# Side-chain replacements in a minibinder for holo-[acyl-carrier-protein] synthase

The target was bacterial holo-[acyl-carrier-protein] synthase.

Target sequence: MIIGIGTDIVEIERIREMIARHGDHFLNRCFTPNEIEYAQRHRDSAVRFSGRWAAKEAVVKVLGTGFVQGITFHDIEVISLHTGQPTVQLSGEALQISQQLKIAEIKLTISHAREYATATAIGVSA

Starting binder sequence: MRRLELFVSRTPAVFIAFDLGIDLDRVLTNPESGYDPYTGRLPLTVEVASDEDERRSRAVIERILR

Predicted structure:
Amino acid sequence: MIIGIGTDIVEIERIREMIARHGDHFLNRCFTPNEIEYAQRHRDSAVRFSGRWAAKEAVVKVLGTGFVQGITFHDIEVISLHTGQPTVQLSGEALQISQQLKIAEIKLTISHAREYATATAIGVSA
Amino acid sequence: MRRLELFVSRTPAVFIAFDLGIDLDRVLTNPESGYDPYTGRLPLTVEVASDEDERRSRAVIERILR
């Protein structure tokens, strides 16, 4: 059963500008160490950061229909499988809300074009 | 003290906070009663101390919201 769905789109250039202006302060606040390491292995790391950003925002929308507590960027970690498929690992407030909503798994897909990165998240029950 | 009241999506709210030096904990961990789940927008208050500070803050906000 689908419990919730969320999508987000972000301009890659806006993420690139934030990285240029704020550097590690922005990255460490909005991404986990694993996400930073993953993105920085790629030639255009801003594309990968933008995909992760859109993914986190999409997941927040899956969880946000009943929320009043703040969900942090670190509560939602995007992890790539060996195949390249993105998955979601939740912690903190995001995990607690997902359990209250009876979400057993969040399915995730990420895509990008020249200017935009987008993600779709689907919360499903057992 | 003077305040600018915004109602913006979460992504621009975070970018504004970074550019204006606003504590992200106030943005991320306090989605108060003003959050609109249909639009995904939330209230953001920017405190300004002077006319010059207001002009500078508005320029940042306009650039990000464009």

Every structure and effect on binding described here was computed rather than measured.

## Step 1: V14L, P31L and R66A

When V14L, P31L and R66A were introduced into the starting design, the first baseline, predicted binding weakened. In the binder's first helix, Leu14 lay against target Trp53 and Phe73, as valine had. Loop residue Leu31 lost proline's faint contact with target Val68 and Gln69, while terminal Ala66 kept the backbone hydrogen bond to target Arg14. Such small contact changes did not explain the decline.

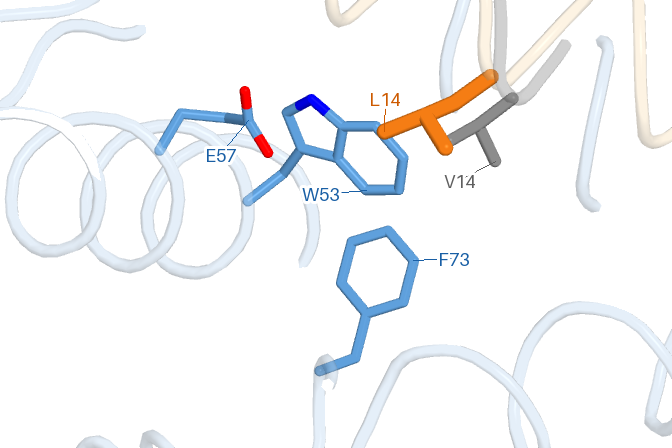
V14L beside target Trp53, Glu57 and Phe73, with the old side chain gray, the new one orange and target residues blue. Each close-up shows one of several predicted models, with close polar atoms joined by dashes; the text goes by what most predictions agree on, which may be fewer bonds.

## Step 2: L28I, Y35F and I64F

In the L28I, Y35F and I64F variant, predicted recognition of the target was much poorer. Ile28, in the binder's second helix, still met target Phe73, while loop residue Phe35 lost tyrosine's marginal contacts. In the third helix, Phe64 kept the backbone hydrogen bond to target Arg14 and also reached Met18. Nothing here clearly accounted for so large a loss.

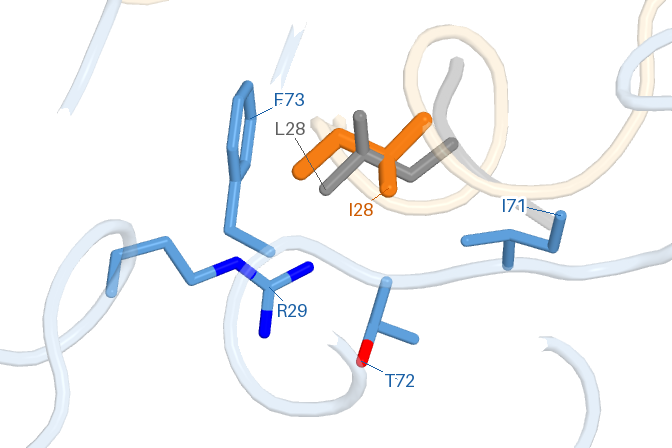
L28I with target Arg29, Ile71, Thr72 and Phe73.

## Step 3: F15L, L24I and L28F

Compared with the baseline, F15L, L24I and L28F were computed to be unfavorable for binding. Phe15, in the binder's first helix, had nestled among target Arg14, Ile15, Met18, Phe26 and Trp53; leucine no longer reached Ile15 or Phe26. The binder moved, with Ile24 adding target Phe73 and Phe28 spreading toward Lys56, Glu57 and Val60. These gains may have failed to offset a less completely filled hydrophobic site.

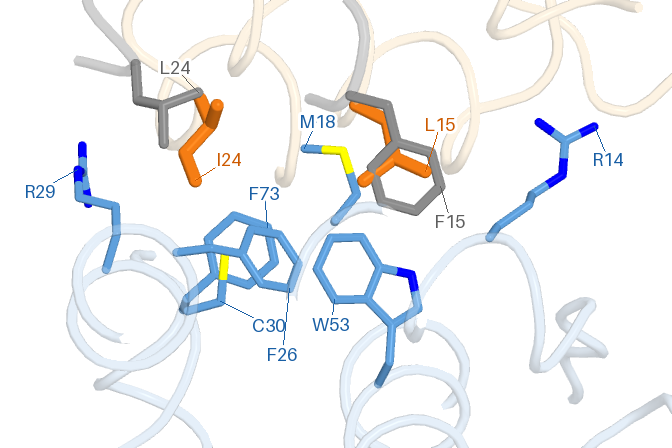
F15L and L24I with target Arg14, Met18, Phe26, Arg29, Trp53 and Phe73.

## Step 4: F7R, P12N and Y38R

The predicted effect of F7R, P12N and Y38R was to strengthen binding. Binder positions 7 and 38 made no lasting target contact before or after. In the first helix, however, Asn12 formed a hydrogen bond to target Arg14 that proline could not offer. An amide oxygen suits a guanidinium donor, so this bond plausibly contributed, although it was not tested alone. All three replacements entered the baseline.

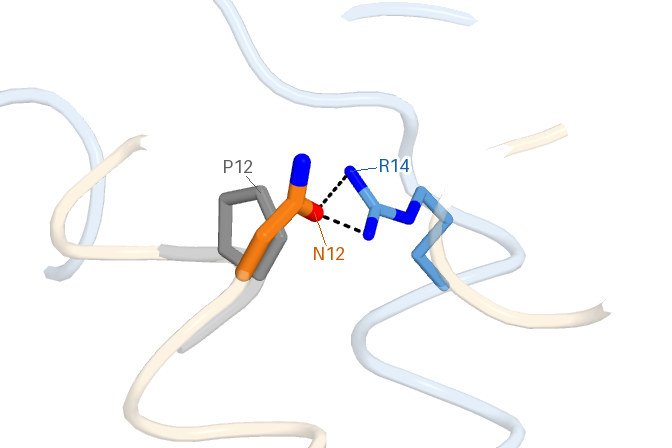
P12N beside target Arg14.

## Step 5: F15Q, L24E and R63F

Introducing F15Q, L24E and R63F into the new baseline weakened modelled binding. Binder Gln15 hydrogen-bonded to target Arg14 but gave up Ile15, Phe26 and Trp53. Glu24 exchanged leucine's contact with target Arg29 for a hydrogen bond to His25, and Phe63 removed a positive charge near target Arg21. The binder settled differently, and the new polar bonds probably compensated poorly for lost nonpolar burial.

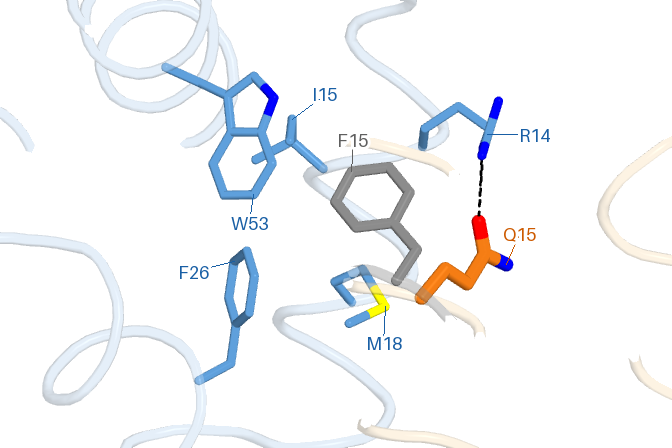
F15Q with target Arg14, Ile15, Met18, Phe26 and Trp53.

## Step 6: D19N, P31R and S33G

With D19N, P31R and S33G, predicted recognition was essentially intact. Binder Asp19 had formed a salt bridge with target Arg21 and a hydrogen bond with His22; asparagine hydrogen-bonded to both, suggesting that the charge was dispensable in this combination. In the binder's loop, Arg31 leaned on target Gln69, while Gly33 lost serine's slight contact with Val68. The baseline was retained.

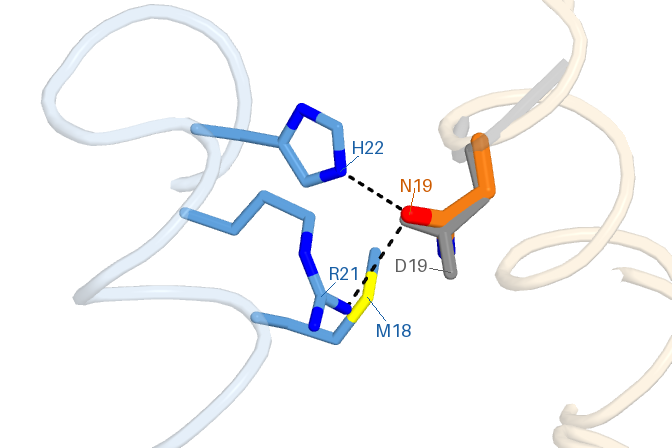
D19N with target Met18, Arg21 and His22.

## Step 7: T11M, N12W and L24D

Against the baseline, T11M, N12W and L24D proved strongly negative for computed binding. Binder Met11 and Trp12 still touched target Trp53 and Arg14, respectively, but without the former hydrogen bonds. Asp24 gained a salt bridge to target Arg29. The binder shifted, separating its Phe15 from target Trp53 and its Phe18 from Cys30. Bulky replacements for small polar residues may have unseated the first helix.

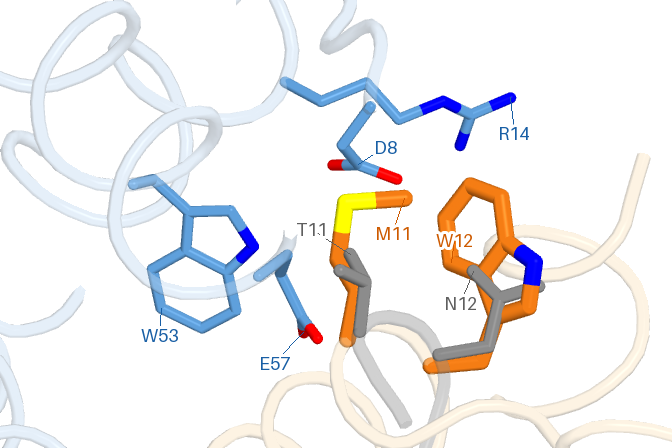
T11M and N12W with target Asp8, Arg14, Trp53 and Glu57.

## Step 8: V14I, F15M and F18W

The expected effect of V14I, F15M and F18W was to weaken binding sharply. Binder Ile14 lost target Phe73, and Met15 retained only Arg14 and Met18. Binder Phe18 had lain among target Met18, His22, His25, Phe26, Arg29 and Cys30; the larger tryptophan missed Cys30, and the binder was displaced. All three positions stayed hydrophobic, suggesting that shape mattered as well as oiliness.

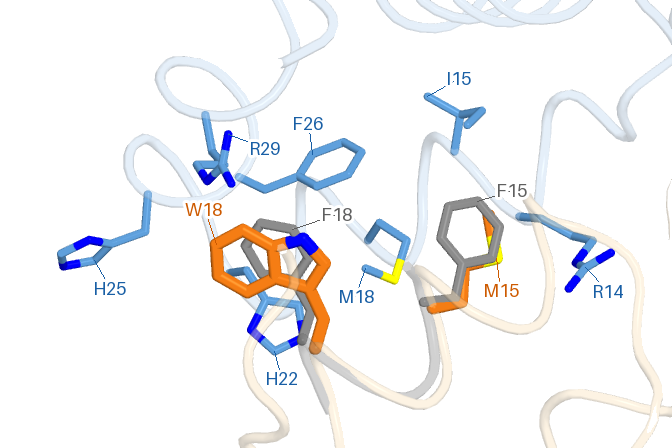
F18W and F15M with target Arg14, Ile15, Met18, His22, His25, Phe26 and Arg29.

## Step 9: N12F, F18E and L24W

When N12F, F18E and L24W were introduced, predicted binding declined. Binder Phe12 rested against target Arg14 without asparagine's hydrogen bond. Glu18 found polar partners in target His25 and Arg29 but left Phe26 and Cys30, while Trp24 extended to Cys30 and Phe73. Placing a carboxylate in a partly nonpolar site may have cost more than the new contacts returned.

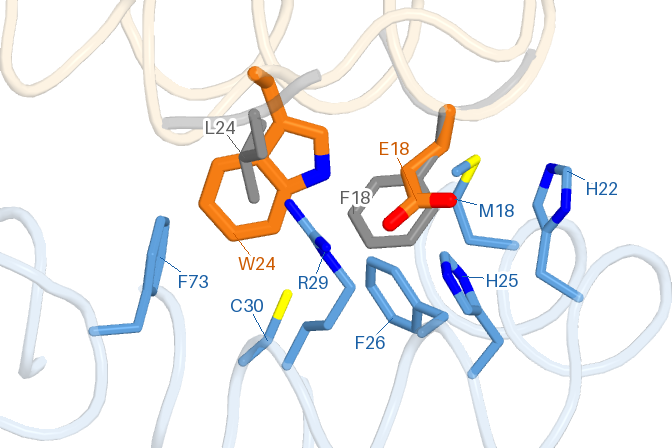
F18E and L24W with target Met18, His22, His25, Phe26, Arg29, Cys30 and Phe73.

## Step 10: N12E, F15M and P31V

In the N12E, F15M and P31V variant, modelled recognition was poorer. Despite its complementary charge, binder Glu12 did not engage target Arg14 as asparagine had. Met15 again failed to reach target Ile15, Phe26 and Trp53, and Val31 lost a marginal contact. A flexible chain seemed a poor substitute for the broad ring at position 15, although the lost hydrogen bond may have shared responsibility.

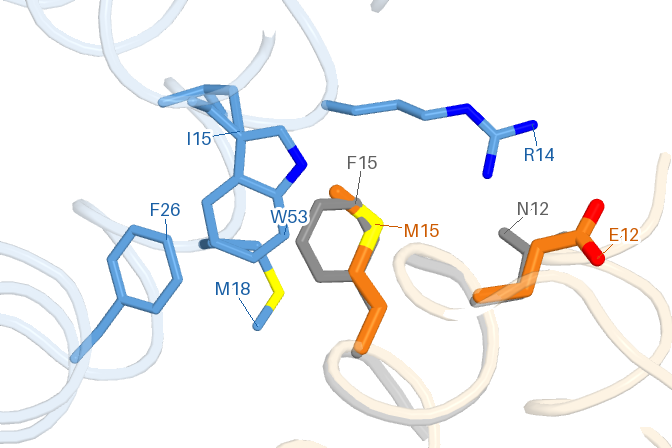
F15M and N12E with target Arg14, Ile15, Met18, Phe26 and Trp53.

## Step 11: R10Y, F18M and N30Q

Relative to the baseline, R10Y, F18M and N30Q were computed to impair binding. Arg10, in the binder's first helix, had lain along target Val60, formed a salt bridge with Glu57 and hydrogen-bonded to the Ile71 backbone. Tyrosine touched Glu57, Phe67 and Phe73 but made neither polar link. Binder Met18 lost target Arg29 and Cys30, and Gln30 only grazed a target loop. Either first-helix replacement could have been costly.

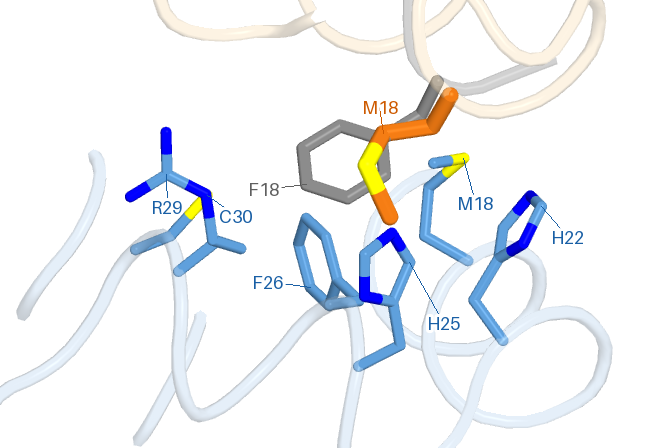
F18M with target Met18, His22, His25, Phe26, Arg29 and Cys30.

## Step 12: R10W, L24F and N30A

The predicted effect of R10W, L24F and N30A was weaker binding. Binder Trp10 covered target Glu57, Val60 and Phe73 but lacked arginine's salt bridge and its bond to Ile71. Phe24 only brushed target Arg29, and Ala30 added little. Although binder Thr11 gained a hydrogen bond to Glu57, this acidic site appeared to prefer a cation to an aromatic surface.

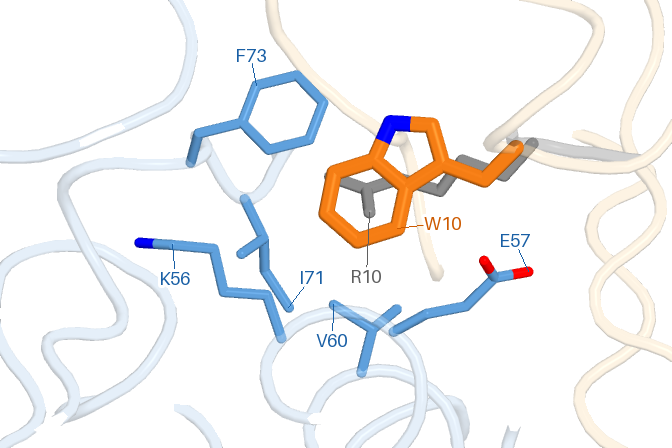
R10W with target Lys56, Glu57, Val60, Ile71 and Phe73.

## Step 13: R10E, F18R and L28M

Introducing R10E, F18R and L28M severely weakened predicted binding. The binder could not be placed reliably, so its new contacts were unknown. In the baseline arrangement, Glu10 would have faced target Glu57 and Arg18 would have approached target Arg29, making charge repulsion a plausible cause. The part played by Met28 could not be judged.

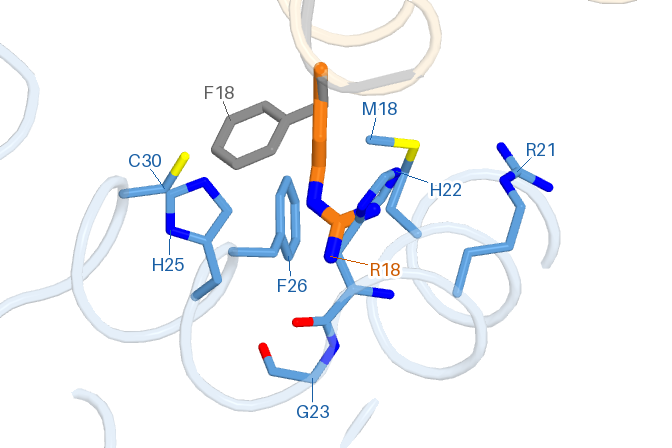
F18R laid onto the baseline's pose, with target Met18, His22, His25, Phe26 and Cys30.

## Step 14: R10N, T29Q and I64Y

With R10N, T29Q and I64Y, computed recognition was poorer. Binder Asn10 touched only target Phe67, abandoning Glu57, Val60 and Ile71, and binder Leu28 lost target Phe73. Gln29 gained a hydrogen bond to the target's Gly70 backbone, and Tyr64 gained one to Arg21. These additions apparently did not make up for arginine's reach and charge.

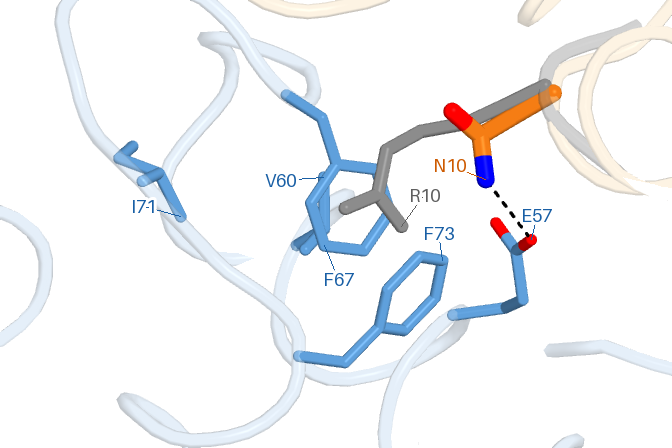
R10N with target Glu57, Val60, Phe67, Ile71 and Phe73.

## Step 15: F18T, D19N and L28R

Set against the baseline, F18T, D19N and L28R were unfavorable for predicted binding. The short binder Thr18 reached only target Met18 and His22, and Asn19 bonded to His22 but not Arg21. Arg28 left target Phe73, and binder Asp25 lost its salt bridge to target Arg29. Since D19N had been tolerated in step 6, the lost hydrophobic contacts were the likelier cause.

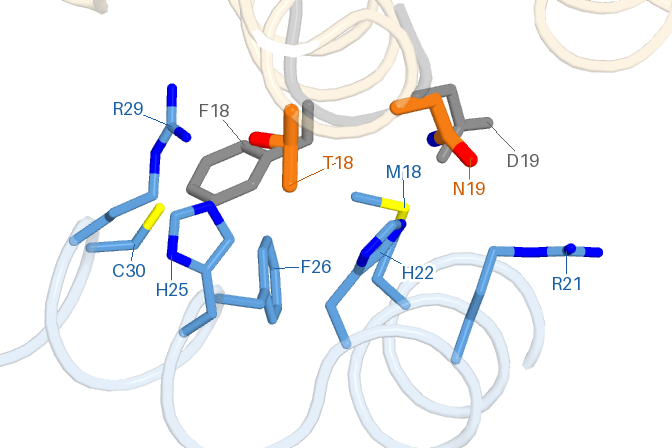
F18T and D19N with target Met18, Arg21, His22, His25, Phe26, Arg29 and Cys30.

## Step 16: N30S, L42M and P43T

The modelled effect of N30S, L42M and P43T was to strengthen binding. Neither binder loop position 30 nor strand positions 42 and 43 made lasting target contact before or after. Elsewhere, binder Leu24 gained contact with target Phe73. A subtle adjustment of the fold was possible, but the contacts did not establish a cause. All three replacements were carried forward.

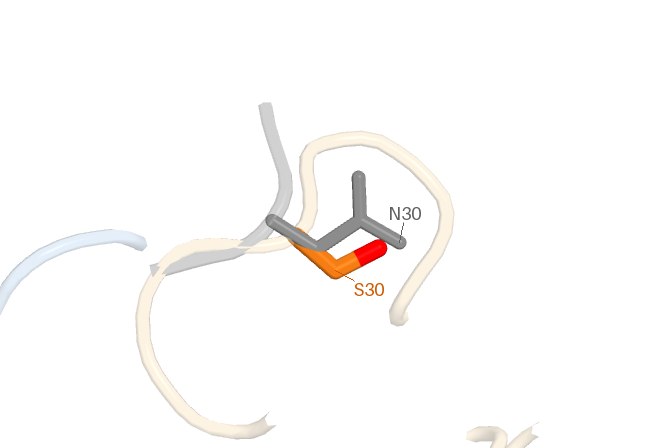
N30S, with no target residue near enough to be drawn.

## Step 17: R10E, Y35L and P37Q

When R10E, Y35L and P37Q were introduced into this baseline, predicted binding weakened. Binder Glu10 hydrogen-bonded to the target's Phe67 backbone but sat close to Glu57, presumably turning attraction into repulsion. Leu35 lost tyrosine's contacts with target Val60 and Val68, and binder Leu24 parted from Phe73. Gln37 added a hydrogen bond to the target's Gly64 backbone, which was apparently insufficient compensation.

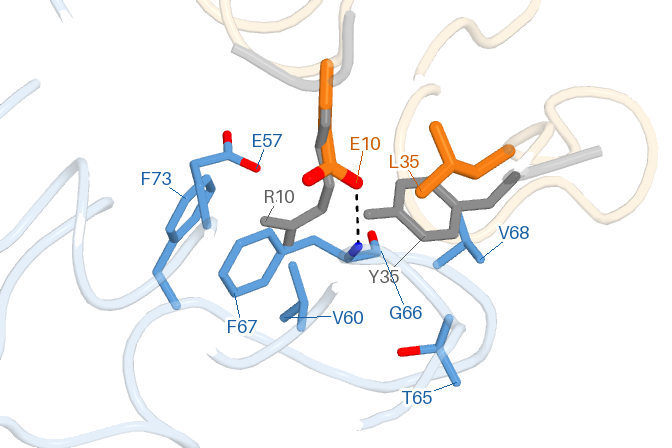
R10E and Y35L with target Glu57, Val60, Thr65, Gly66, Phe67, Val68 and Phe73.

## The resulting design

The best design came from step 16 and carried F7R, P12N, N30S, Y38R, L42M and P43T. It had a confidently modelled interface and was predicted to bind far better than the starting design.

Final binder sequence: MRRLELRVSRTNAVFIAFDLGIDLDRVLTSPESGYDPRTGRMTLTVEVASDEDERRSRAVIERILR

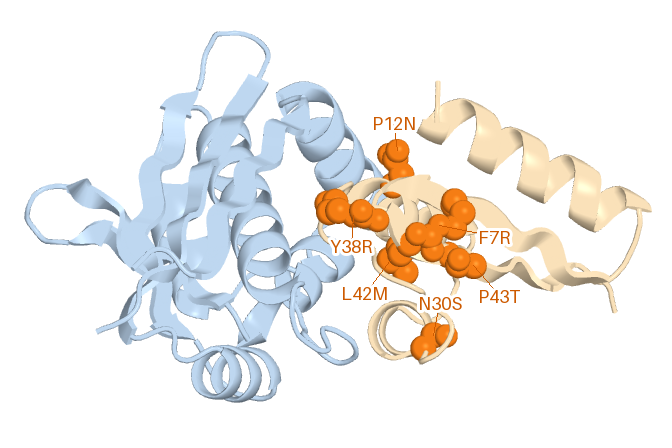
The final complex, with the target pale blue, the binder pale orange and side chains differing from the start as orange spheres.

## What the target asks of a binder

Because replacements came in groups, each positional preference remained an inference. The predictions favored an interface carried by the binder's first helix, with phenylalanine at position 15 against target Ile15, Phe26 and Trp53, and at position 18 among Met18, His22, Phe26 and Cys30. Position 10 was best served by arginine, pairing with target Glu57 and reaching the Ile71 backbone.

Around these, the favored binder kept compact hydrogen-bonding residues: Thr11 for target Trp53, Asn12 for Arg14, and aspartate, or possibly asparagine, at position 19 for Arg21 and His22. Binder Val14, Leu24 and Leu28 gave aliphatic cover to target Phe73, Asp25 paired with target Arg29, and Tyr35 rested on target Val60 and Val68.

The predictions argued against an acidic or neutral residue at position 10, smaller or polar substitutes for either phenylalanine, tryptophan at position 18, and bulk at positions 11 and 12. Extra hydrogen bonds or salt bridges elsewhere did not rescue variants that gave up these central contacts.